Target, a bacterial HEPN domain-containing protein: MKTPYQKLLKEGKIKIHHASAEEIKDVLKIADRDIGFAKSAIAYDWDWAFNIAYNAALSASRAYMYREGYRPASAESHKTVWSFMLLALPKEHHDRSHFFNRMRIKRNSNLYDHAGLISETEGRQIIRSAEKHIAAIKKLI

Starting nanobody (VHH): EVQLVESGGGLVQTGDSLRLSCAASGSSSPPLMMAWFRQAPGKQRELVARVRLKGNTLYADFAKVRFTISRDTAKQTVYLQMSSLRPEDTAVYYCAVLTSGSLYWGQGTQVTVSS

A model of the two together, with the target as the first chain:
Amino acid sequence: MKTPYQKLLKEGKIKIHHASAEEIKDVLKIADRDIGFAKSAIAYDWDWAFNIAYNAALSASRAYMYREGYRPASAESHKTVWSFMLLALPKEHHDRSHFFNRMRIKRNSNLYDHAGLISETEGRQIIRSAEKHIAAIKKLI
Amino acid sequence: EVQLVESGGGLVQTGDSLRLSCAASGSSSPPLMMAWFRQAPGKQRELVARVRLKGNTLYADFAKVRFTISRDTAKQTVYLQMSSLRPEDTAVYYCAVLTSGSLYWGQGTQVTVSS
Repeated sequence: MKTPYQKLLKEGKIKIHHASAEEIKDVLKIADRDIGFAKSAIAYDWDWAFNIAYNAALSASRAYMYREGYRPASAESHKTVWSFMLLALPKEHHDRSHFFNRMRIKRNSNLYDHAGLISETEGRQIIRSAEKHIAAIKKLI
Repeated sequence: EVQLVESGGGLVQTGDSLRLSCAASGSSSPPLMMAWFRQAPGKQRELVARVRLKGNTLYADFAKVRFTISRDTAKQTVYLQMSSLRPEDTAVYYCAVLTSGSLYWGQGTQVTVSS
């Protein structure tokens, strides 16, 4: 079962990576810890809460990539992670993967271009979506 | 891989000042956002202050008057200048750093303020 990832491999966006069960578990622990911090941070700073929750979802996705035998070629290439998740996950999770890719774009705009773009509602929404994503990943691993 | 080294904590008396520092190493580009959080015994971790790469700051209400966050982009270091310290500032202070790739947390540095 190799065909869905071949374009990403050929383009050098992902690399083969033989992760141990312990390495996968450790990456999932990061996701769990960070989603907990995001829930605490929403009361103080919506920007931080948004970014922590986004990063928690990203970490869980990297754990799933490891379970599939791959890693991103660069830790800074978030677009590749979400593209991989669209290929790797069952169709029922595709809307959430598209959501996080849109949040990647908003994150980049907020961090590089415009401070203060994140509303409380958006912060709470990404936290809920990240929780669902992490739970779904844990069931699939 | 980014590594964070926090320093500057310790035991001080009410009214004293401390300066915390956190050096980030191993990043190919400057961190996009750096912050200090704190966690007192039996409490949840809370934001103290954060600073963006372009200098925008945000402070928790308890920190606005007494604390100053700053960063040295060349050294990839964030500082927290704490003045007029009180016993309720006693906590483990954690550095947090957001890069384009990931979020990193320091191990924490203890600040203890005696009456």

The site is mostly helical. Target W48 lies against binder M33, A35, F37, R50, A96, L98 and L103. To one side, the nanobody framework covers target F37 and Y44, while the CDR2 arginines R50 and R52 pair with an acidic patch made of target D45 and D47. CDR1 reaches target L111 and Y112, and the CDR3 backbone hydrogen-bonds to target residues including H78 and R107.

Numbering runs sequentially along each chain, not by an antibody scheme, and every mutation is in the binder. All structures and binding changes here are computational predictions, not experimental observations.

The first mutant is L32→H/R52→I/V97→I, and the modelled interface deteriorates. In CDR2, R52 forms a salt bridge with target D47 and a hydrogen bond to the backbone of target N110. Isoleucine can do neither and keeps only the contact with target A115. In CDR1, histidine at 32 stays against target Y112 but leaves L111, while binder position 97 only grazes target W48 either way. The lost polar contacts are a plausible cause, though the three mutations are not separated. The starting sequence remains the working design.

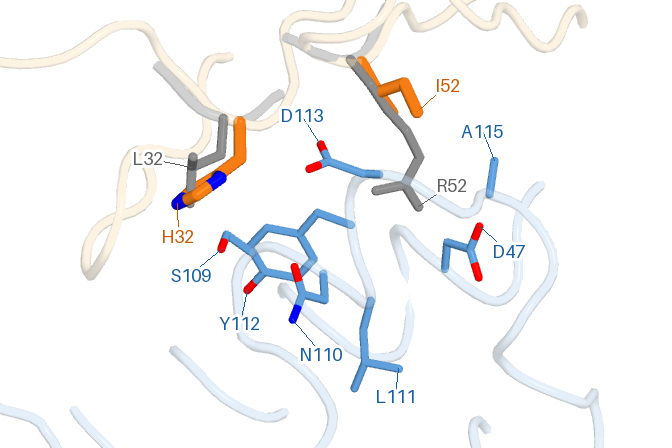
R52→I and L32→H near target D47, N110, L111 and Y112, with old side chains gray, new ones orange and target residues blue. In every panel, a dashed line is a polar contact in that particular model; the discussion ignores those that don't recur across predictions.

With L32→I/L98→I/G101→R, predicted affinity increases. In CDR3, I98 keeps the leucine's contacts with target W48, N51 and L111. Binder position 101 trades glycine's backbone hydrogen bonds to target R62 and H78 for an arginine lying against target E76, a sensible neighbor for a positive charge. Binder I32 touches target L111 but no longer Y112. No single mutation can take the credit, and all three enter the working design.

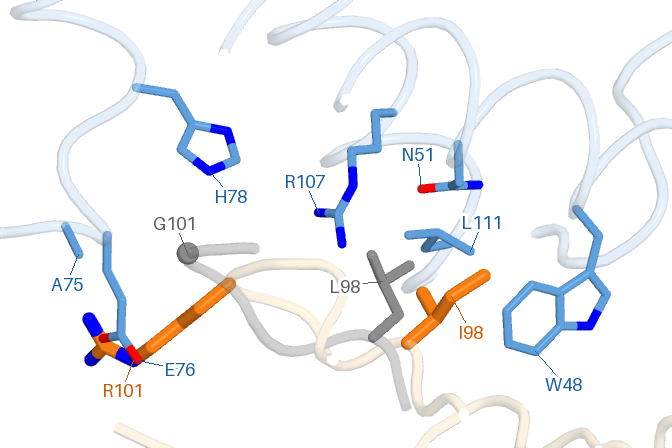
L98→I and G101→R with target W48, N51, E76, H78 and L111.

A35→M/V97→Y/R101→Y is far less likely to bind, by the model. Beforehand, binder A35 sits against target W48, V97 skims the same ring, and R101 rests on target E76. The mutant cannot be placed reliably on the target, so there are no new contacts to compare. Crowding around the tryptophan by larger side chains is possible, but that is a guess.

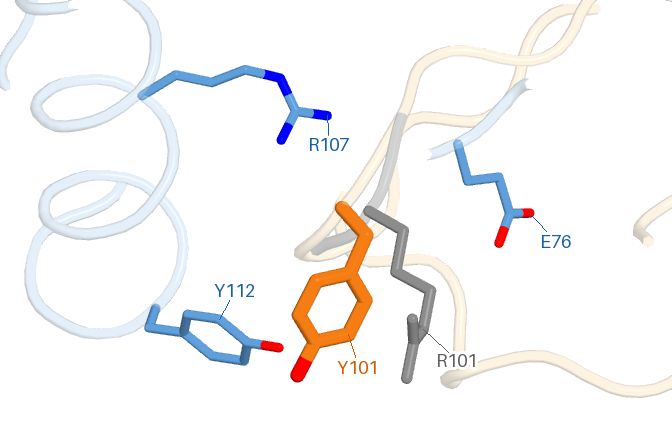
R101→Y near target E76, R107 and Y112, with the mutant laid onto the earlier design's pose.

S27→N leaves predicted affinity about where it was. Neither serine nor asparagine at this CDR1 position makes a lasting contact with the target, which fits the neutral result. The working design keeps serine.

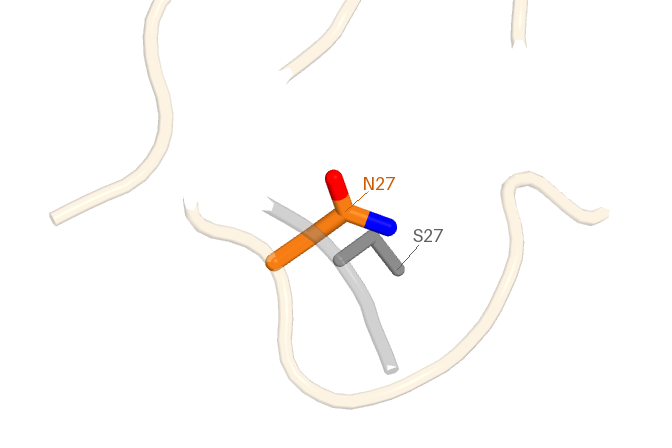
S27→N, with no target residue close enough to be drawn.

For L58→I, the modelled interface improves. This CDR2 residue lies against target Y44 before and after, and binder D61 gains a backbone hydrogen bond to the same tyrosine. Isoleucine is the same size as leucine but branches nearer the backbone, so it may seat the ring better against this face of the nanobody. I58 is carried forward.

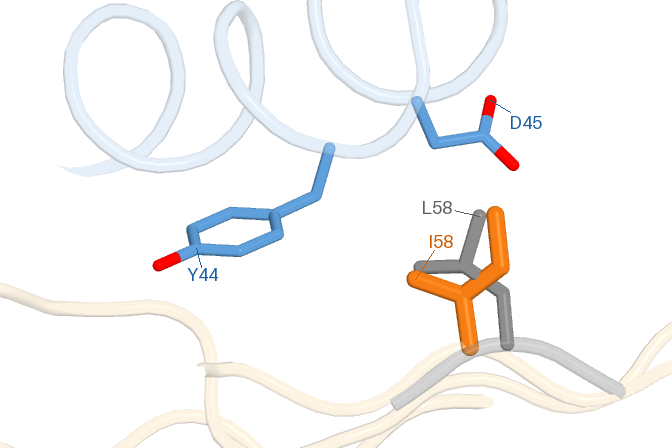
L58→I beside target Y44 and D45.

R50→Y/A96→M/I98→V decreases predicted affinity sharply. Tyrosine at binder 50 still touches target D45 and W48, but the salt bridge to D45 becomes a hydrogen bond. In CDR3, M96 puts more bulk against target W48, and the shorter V98 gives up target N51 while reaching L111. Binder F37 also loses target F37 and I52. The lost charge pair and the disturbed packing could both contribute, and none of these mutations is kept.

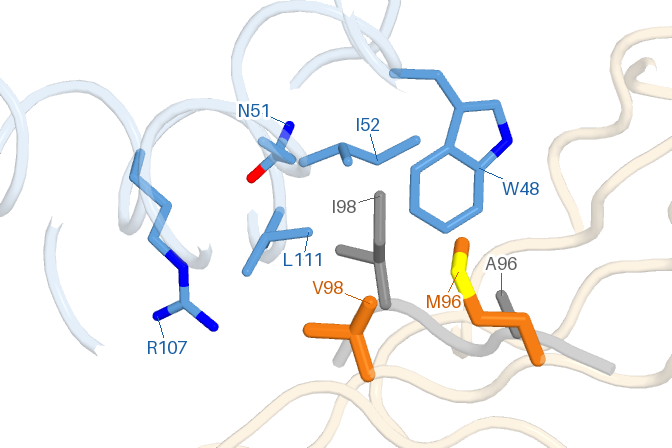
I98→V and A96→M with target W48, N51, I52 and L111.

With I32→W/I58→W/Y59→P, the modelled interface deteriorates badly. Binder I32 has no stable contact in the working design at this stage, whereas W32 reaches target R107 and L111. In CDR2, however, W58 leaves target Y44 and only brushes A115, and P59 loses the tyrosine's faint contact with target Y44. Proline also removes a backbone NH and may distort the strand. Damage on the Y44 side of the site probably outweighs whatever CDR1 gains.

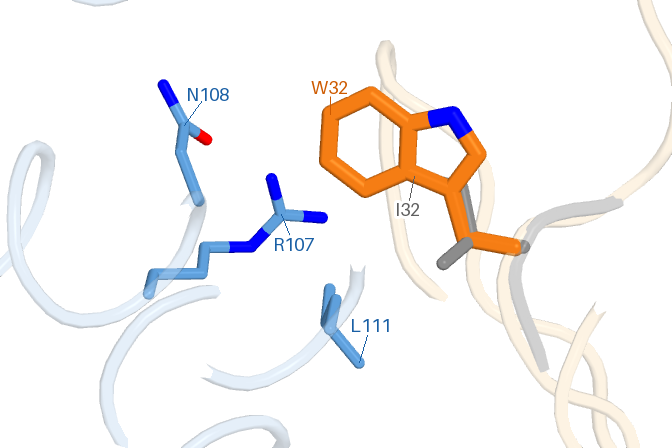
I32→W near target R107, N108 and L111, with the old binder laid onto the new pose.

A96→T alone makes the nanobody much less likely to bind, by the model. Both side chains touch target W48, but threonine brings a branch and a hydroxyl into a largely nonpolar spot, where a polar group may lack a partner. The framework contacts also rearrange: binder F37 loses target F37, binder R45 loses target R33, and the backbone hydrogen bond to target S40 passes from binder L47 to R45. Alanine stays.

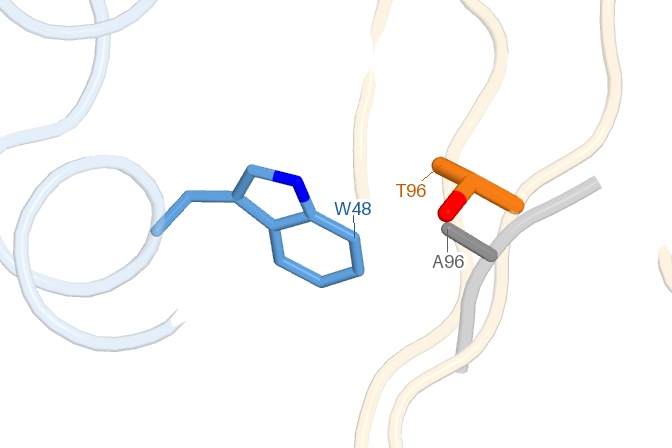
A96→T against target W48.

M33→Y/I58→N/R101→L brings a large decrease in predicted affinity. Binder Y33 looks productive, hydrogen-bonding to target D47 and N110 while staying on W48. But binder N58 replaces nonpolar contact with target Y44 by a hydrogen bond to its backbone, and D61 loses its own bond to that residue. Binder L101 cannot form the salt bridge that R101 makes with target E76 in the working design. The new hydrogen bonds do not rescue this combination, although the blame cannot be assigned to one position.

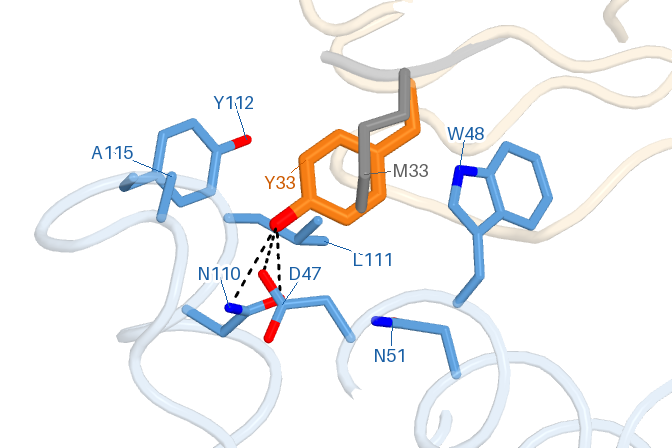
M33→Y among target D47, W48, N110 and L111.

With M33→K, the modelled interface improves. Methionine at this CDR1 position simply lies against target W48. Lysine preserves that contact and adds a salt bridge to target D47 and hydrogen bonds to the backbone of target N110 and L111. Its chemistry seems well matched, with a hydrocarbon stem for the ring and a charged tip for the oxygens beyond. Binder R52 gives up its own salt bridge to target D47, and K33 joins the working design.

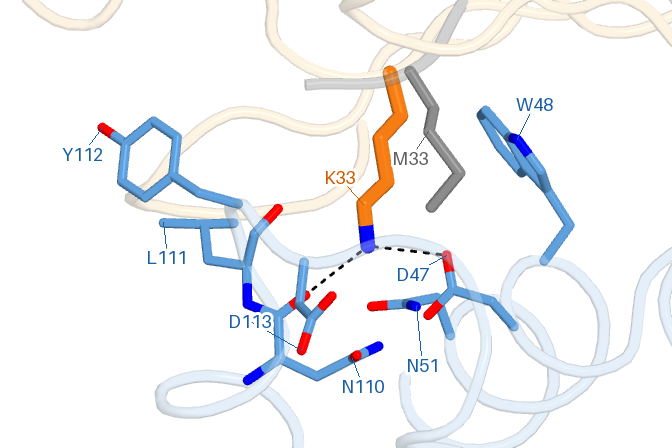
M33→K among target D47, W48, N110 and L111.

The mutant R52→S/I98→L/T99→I is, by the model, far less likely to bind. Binder R52 is by now only in glancing contact with target D45 and H114, and serine makes no steady contact. L98 still meets target W48 and N51. The clearer change is further along CDR3, where positions 99 and 100 lose their backbone hydrogen bonds to target R107 and R101 gains one. That suggests a shifted loop, but does not show which mutation is responsible.

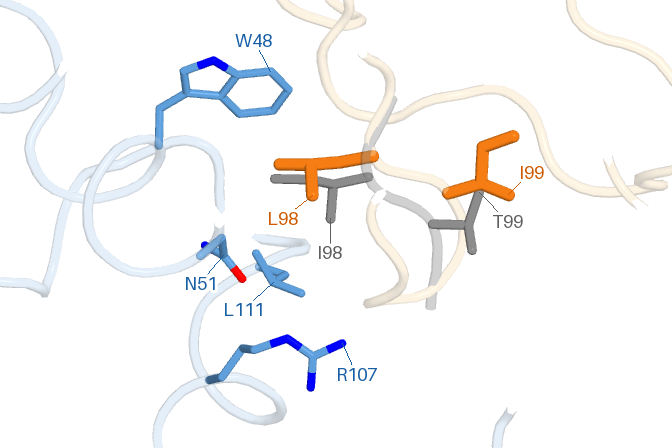
I98→L and T99→I with target W48, N51, R107 and L111.

R101→Y, this time by itself, decreases predicted affinity. Tyrosine still rests on target E76 and keeps the backbone hydrogen bond to target H78, but the salt bridge is gone. So are the hydrogen bonds from binder Y104 to target E76 and from the binder S102 backbone to target R107. The likely lesson is that this glutamate is better served by an opposite charge than by contact alone, and R101 stays.

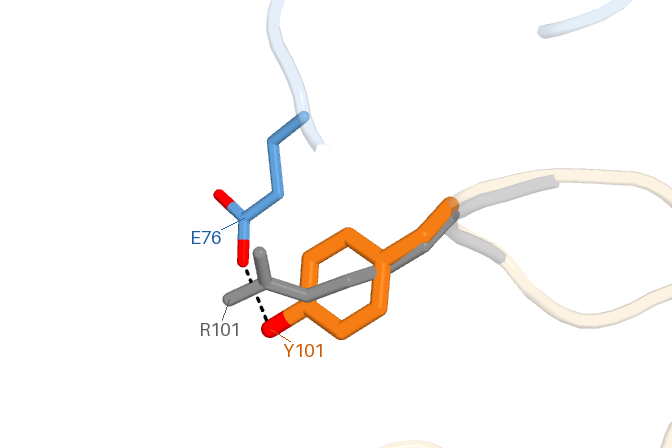
R101→Y beside target E76.

After K54→I, the nanobody is about as likely to bind as before, by the model. The CDR2 lysine hardly reaches target H114, while isoleucine lies against target D113 and makes a backbone hydrogen bond to it. These added contacts bring no clear benefit, so the mutation is not kept.

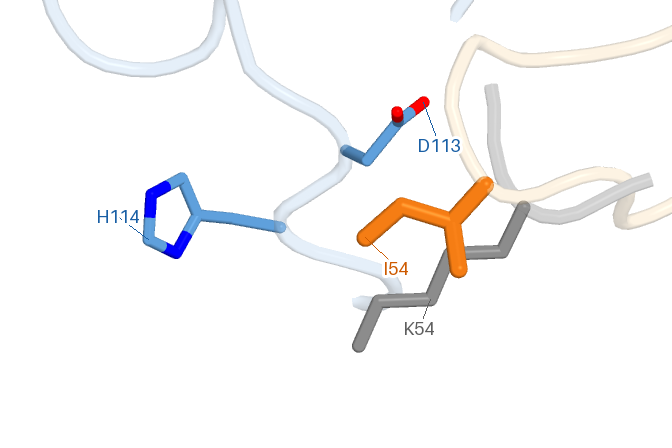
K54→I near target D113 and H114.

S27→N, repeated on the current working design, again leaves the modelled interface essentially unchanged. Neither residue engages the target in any sustained way, and serine remains.

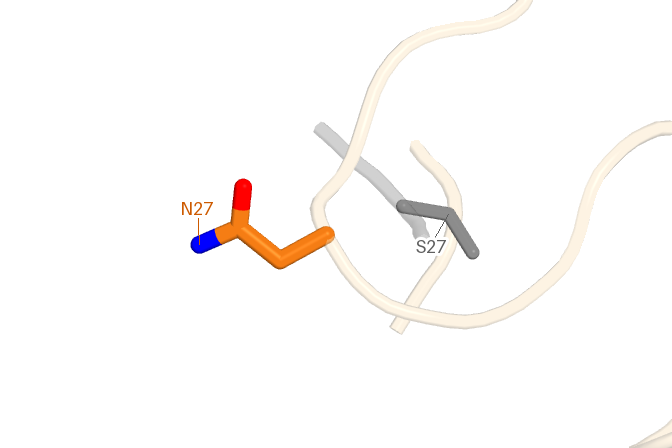
S27→N, with no target residue within drawing range.

With K33→R, predicted affinity holds steady. The binder's arginine keeps the salt bridge to target D47, the contact with W48 and the hydrogen bond to the N110 backbone, though not the one to L111. Either long, positive side chain appears to serve here. The working design retains lysine.

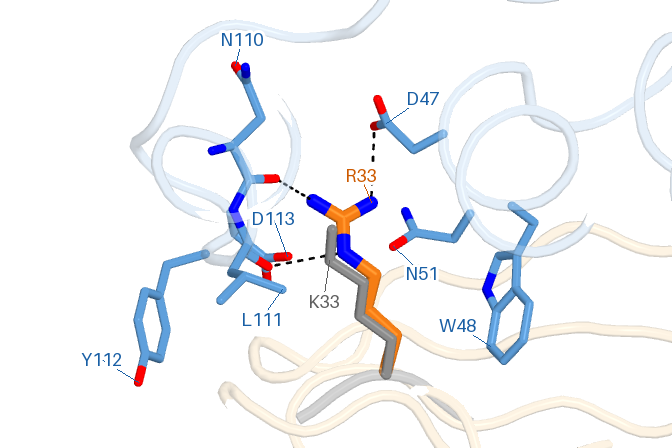
K33→R among target D47, W48, N110 and L111.

For I98→L on its own, the modelled interface deteriorates. Isoleucine touches target W48 and N51, whereas leucine here touches N51 and L111 and comes off the tryptophan. Binder F37 also loses target W48, and binder L103 moves from target N51 to W48. Leucine does reach that ring in other backgrounds, so the preference probably reflects how branching fits the whole cluster more than any one contact. I98 stays.

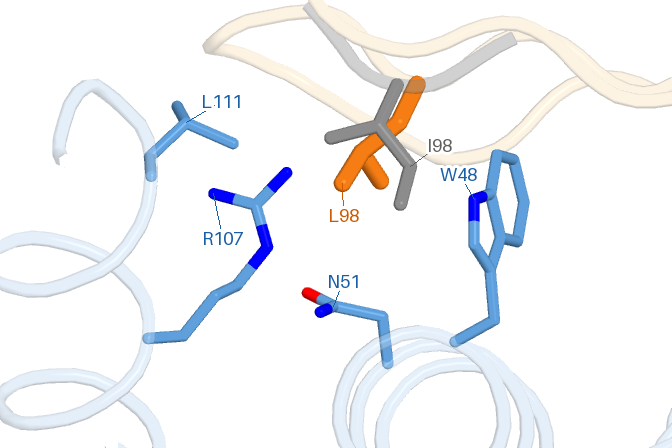
I98→L with target W48, N51, R107 and L111.

A96→V makes no appreciable difference to predicted affinity. Valine touches target W48 as alanine does. Binder F37 loses that ring, while binder S102 and Y104 gain contacts with target H78 and E76, respectively. Valine is nearly the same shape as threonine, which suggests that the trouble with A96→T is the hydroxyl more than the size. Alanine is retained.

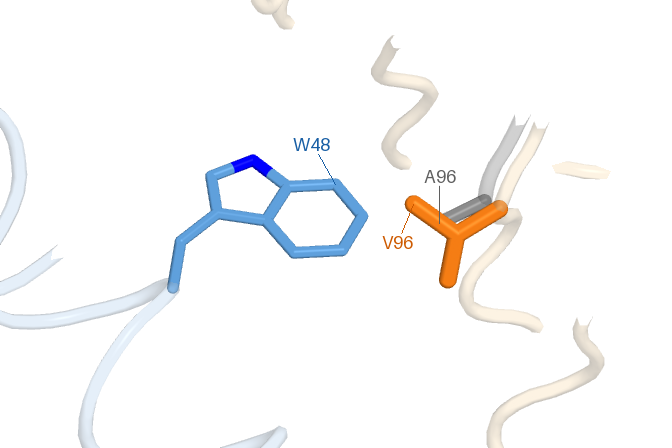
A96→V against target W48.

The best design overall carries L32→I/M33→K/L58→I/L98→I/G101→R. Its predicted affinity is far higher than that of the starting nanobody, and its interface is modelled with confidence.

Its sequence: EVQLVESGGGLVQTGDSLRLSCAASGSSSPPIKMAWFRQAPGKQRELVARVRLKGNTIYADFAKVRFTISRDTAKQTVYLQMSSLRPEDTAVYYCAVITSRSLYWGQGTQVTVSS

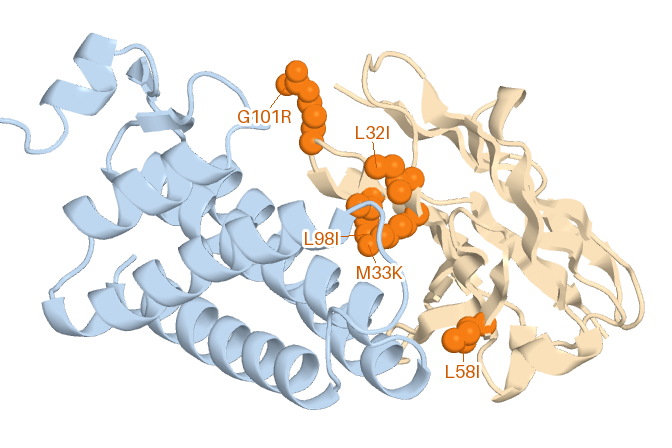
The whole final complex, with the target pale blue, the binder pale orange and the side chains that differ from the start as orange spheres.

For this target, the predictions favor a close nonpolar fit around its W48, with isoleucine over leucine at binder 98 and alanine or valine at 96. Binder A35 belongs to the same cluster, though it is never changed alone. At binder 58 they favor isoleucine against target Y44, and framework residues F37, R45, Y94 and W105 cover target F37 in the best design.

Around that core, they favor positive side chains facing the target's acids: lysine or arginine at binder 33 for D47, and arginine at 101 for E76. The best design also keeps binder R50 paired with target D45, and the CDR3 backbone from 99 to 102 bonded to target R107 and H78.

The predictions argue most directly against threonine at binder 96, leucine at 98 and tyrosine at 101. With less certainty about the individual positions, they also disfavor combinations that add bulk around target W48, give up the packing on target Y44, or pull CDR3's backbone away from its bonds to target R107.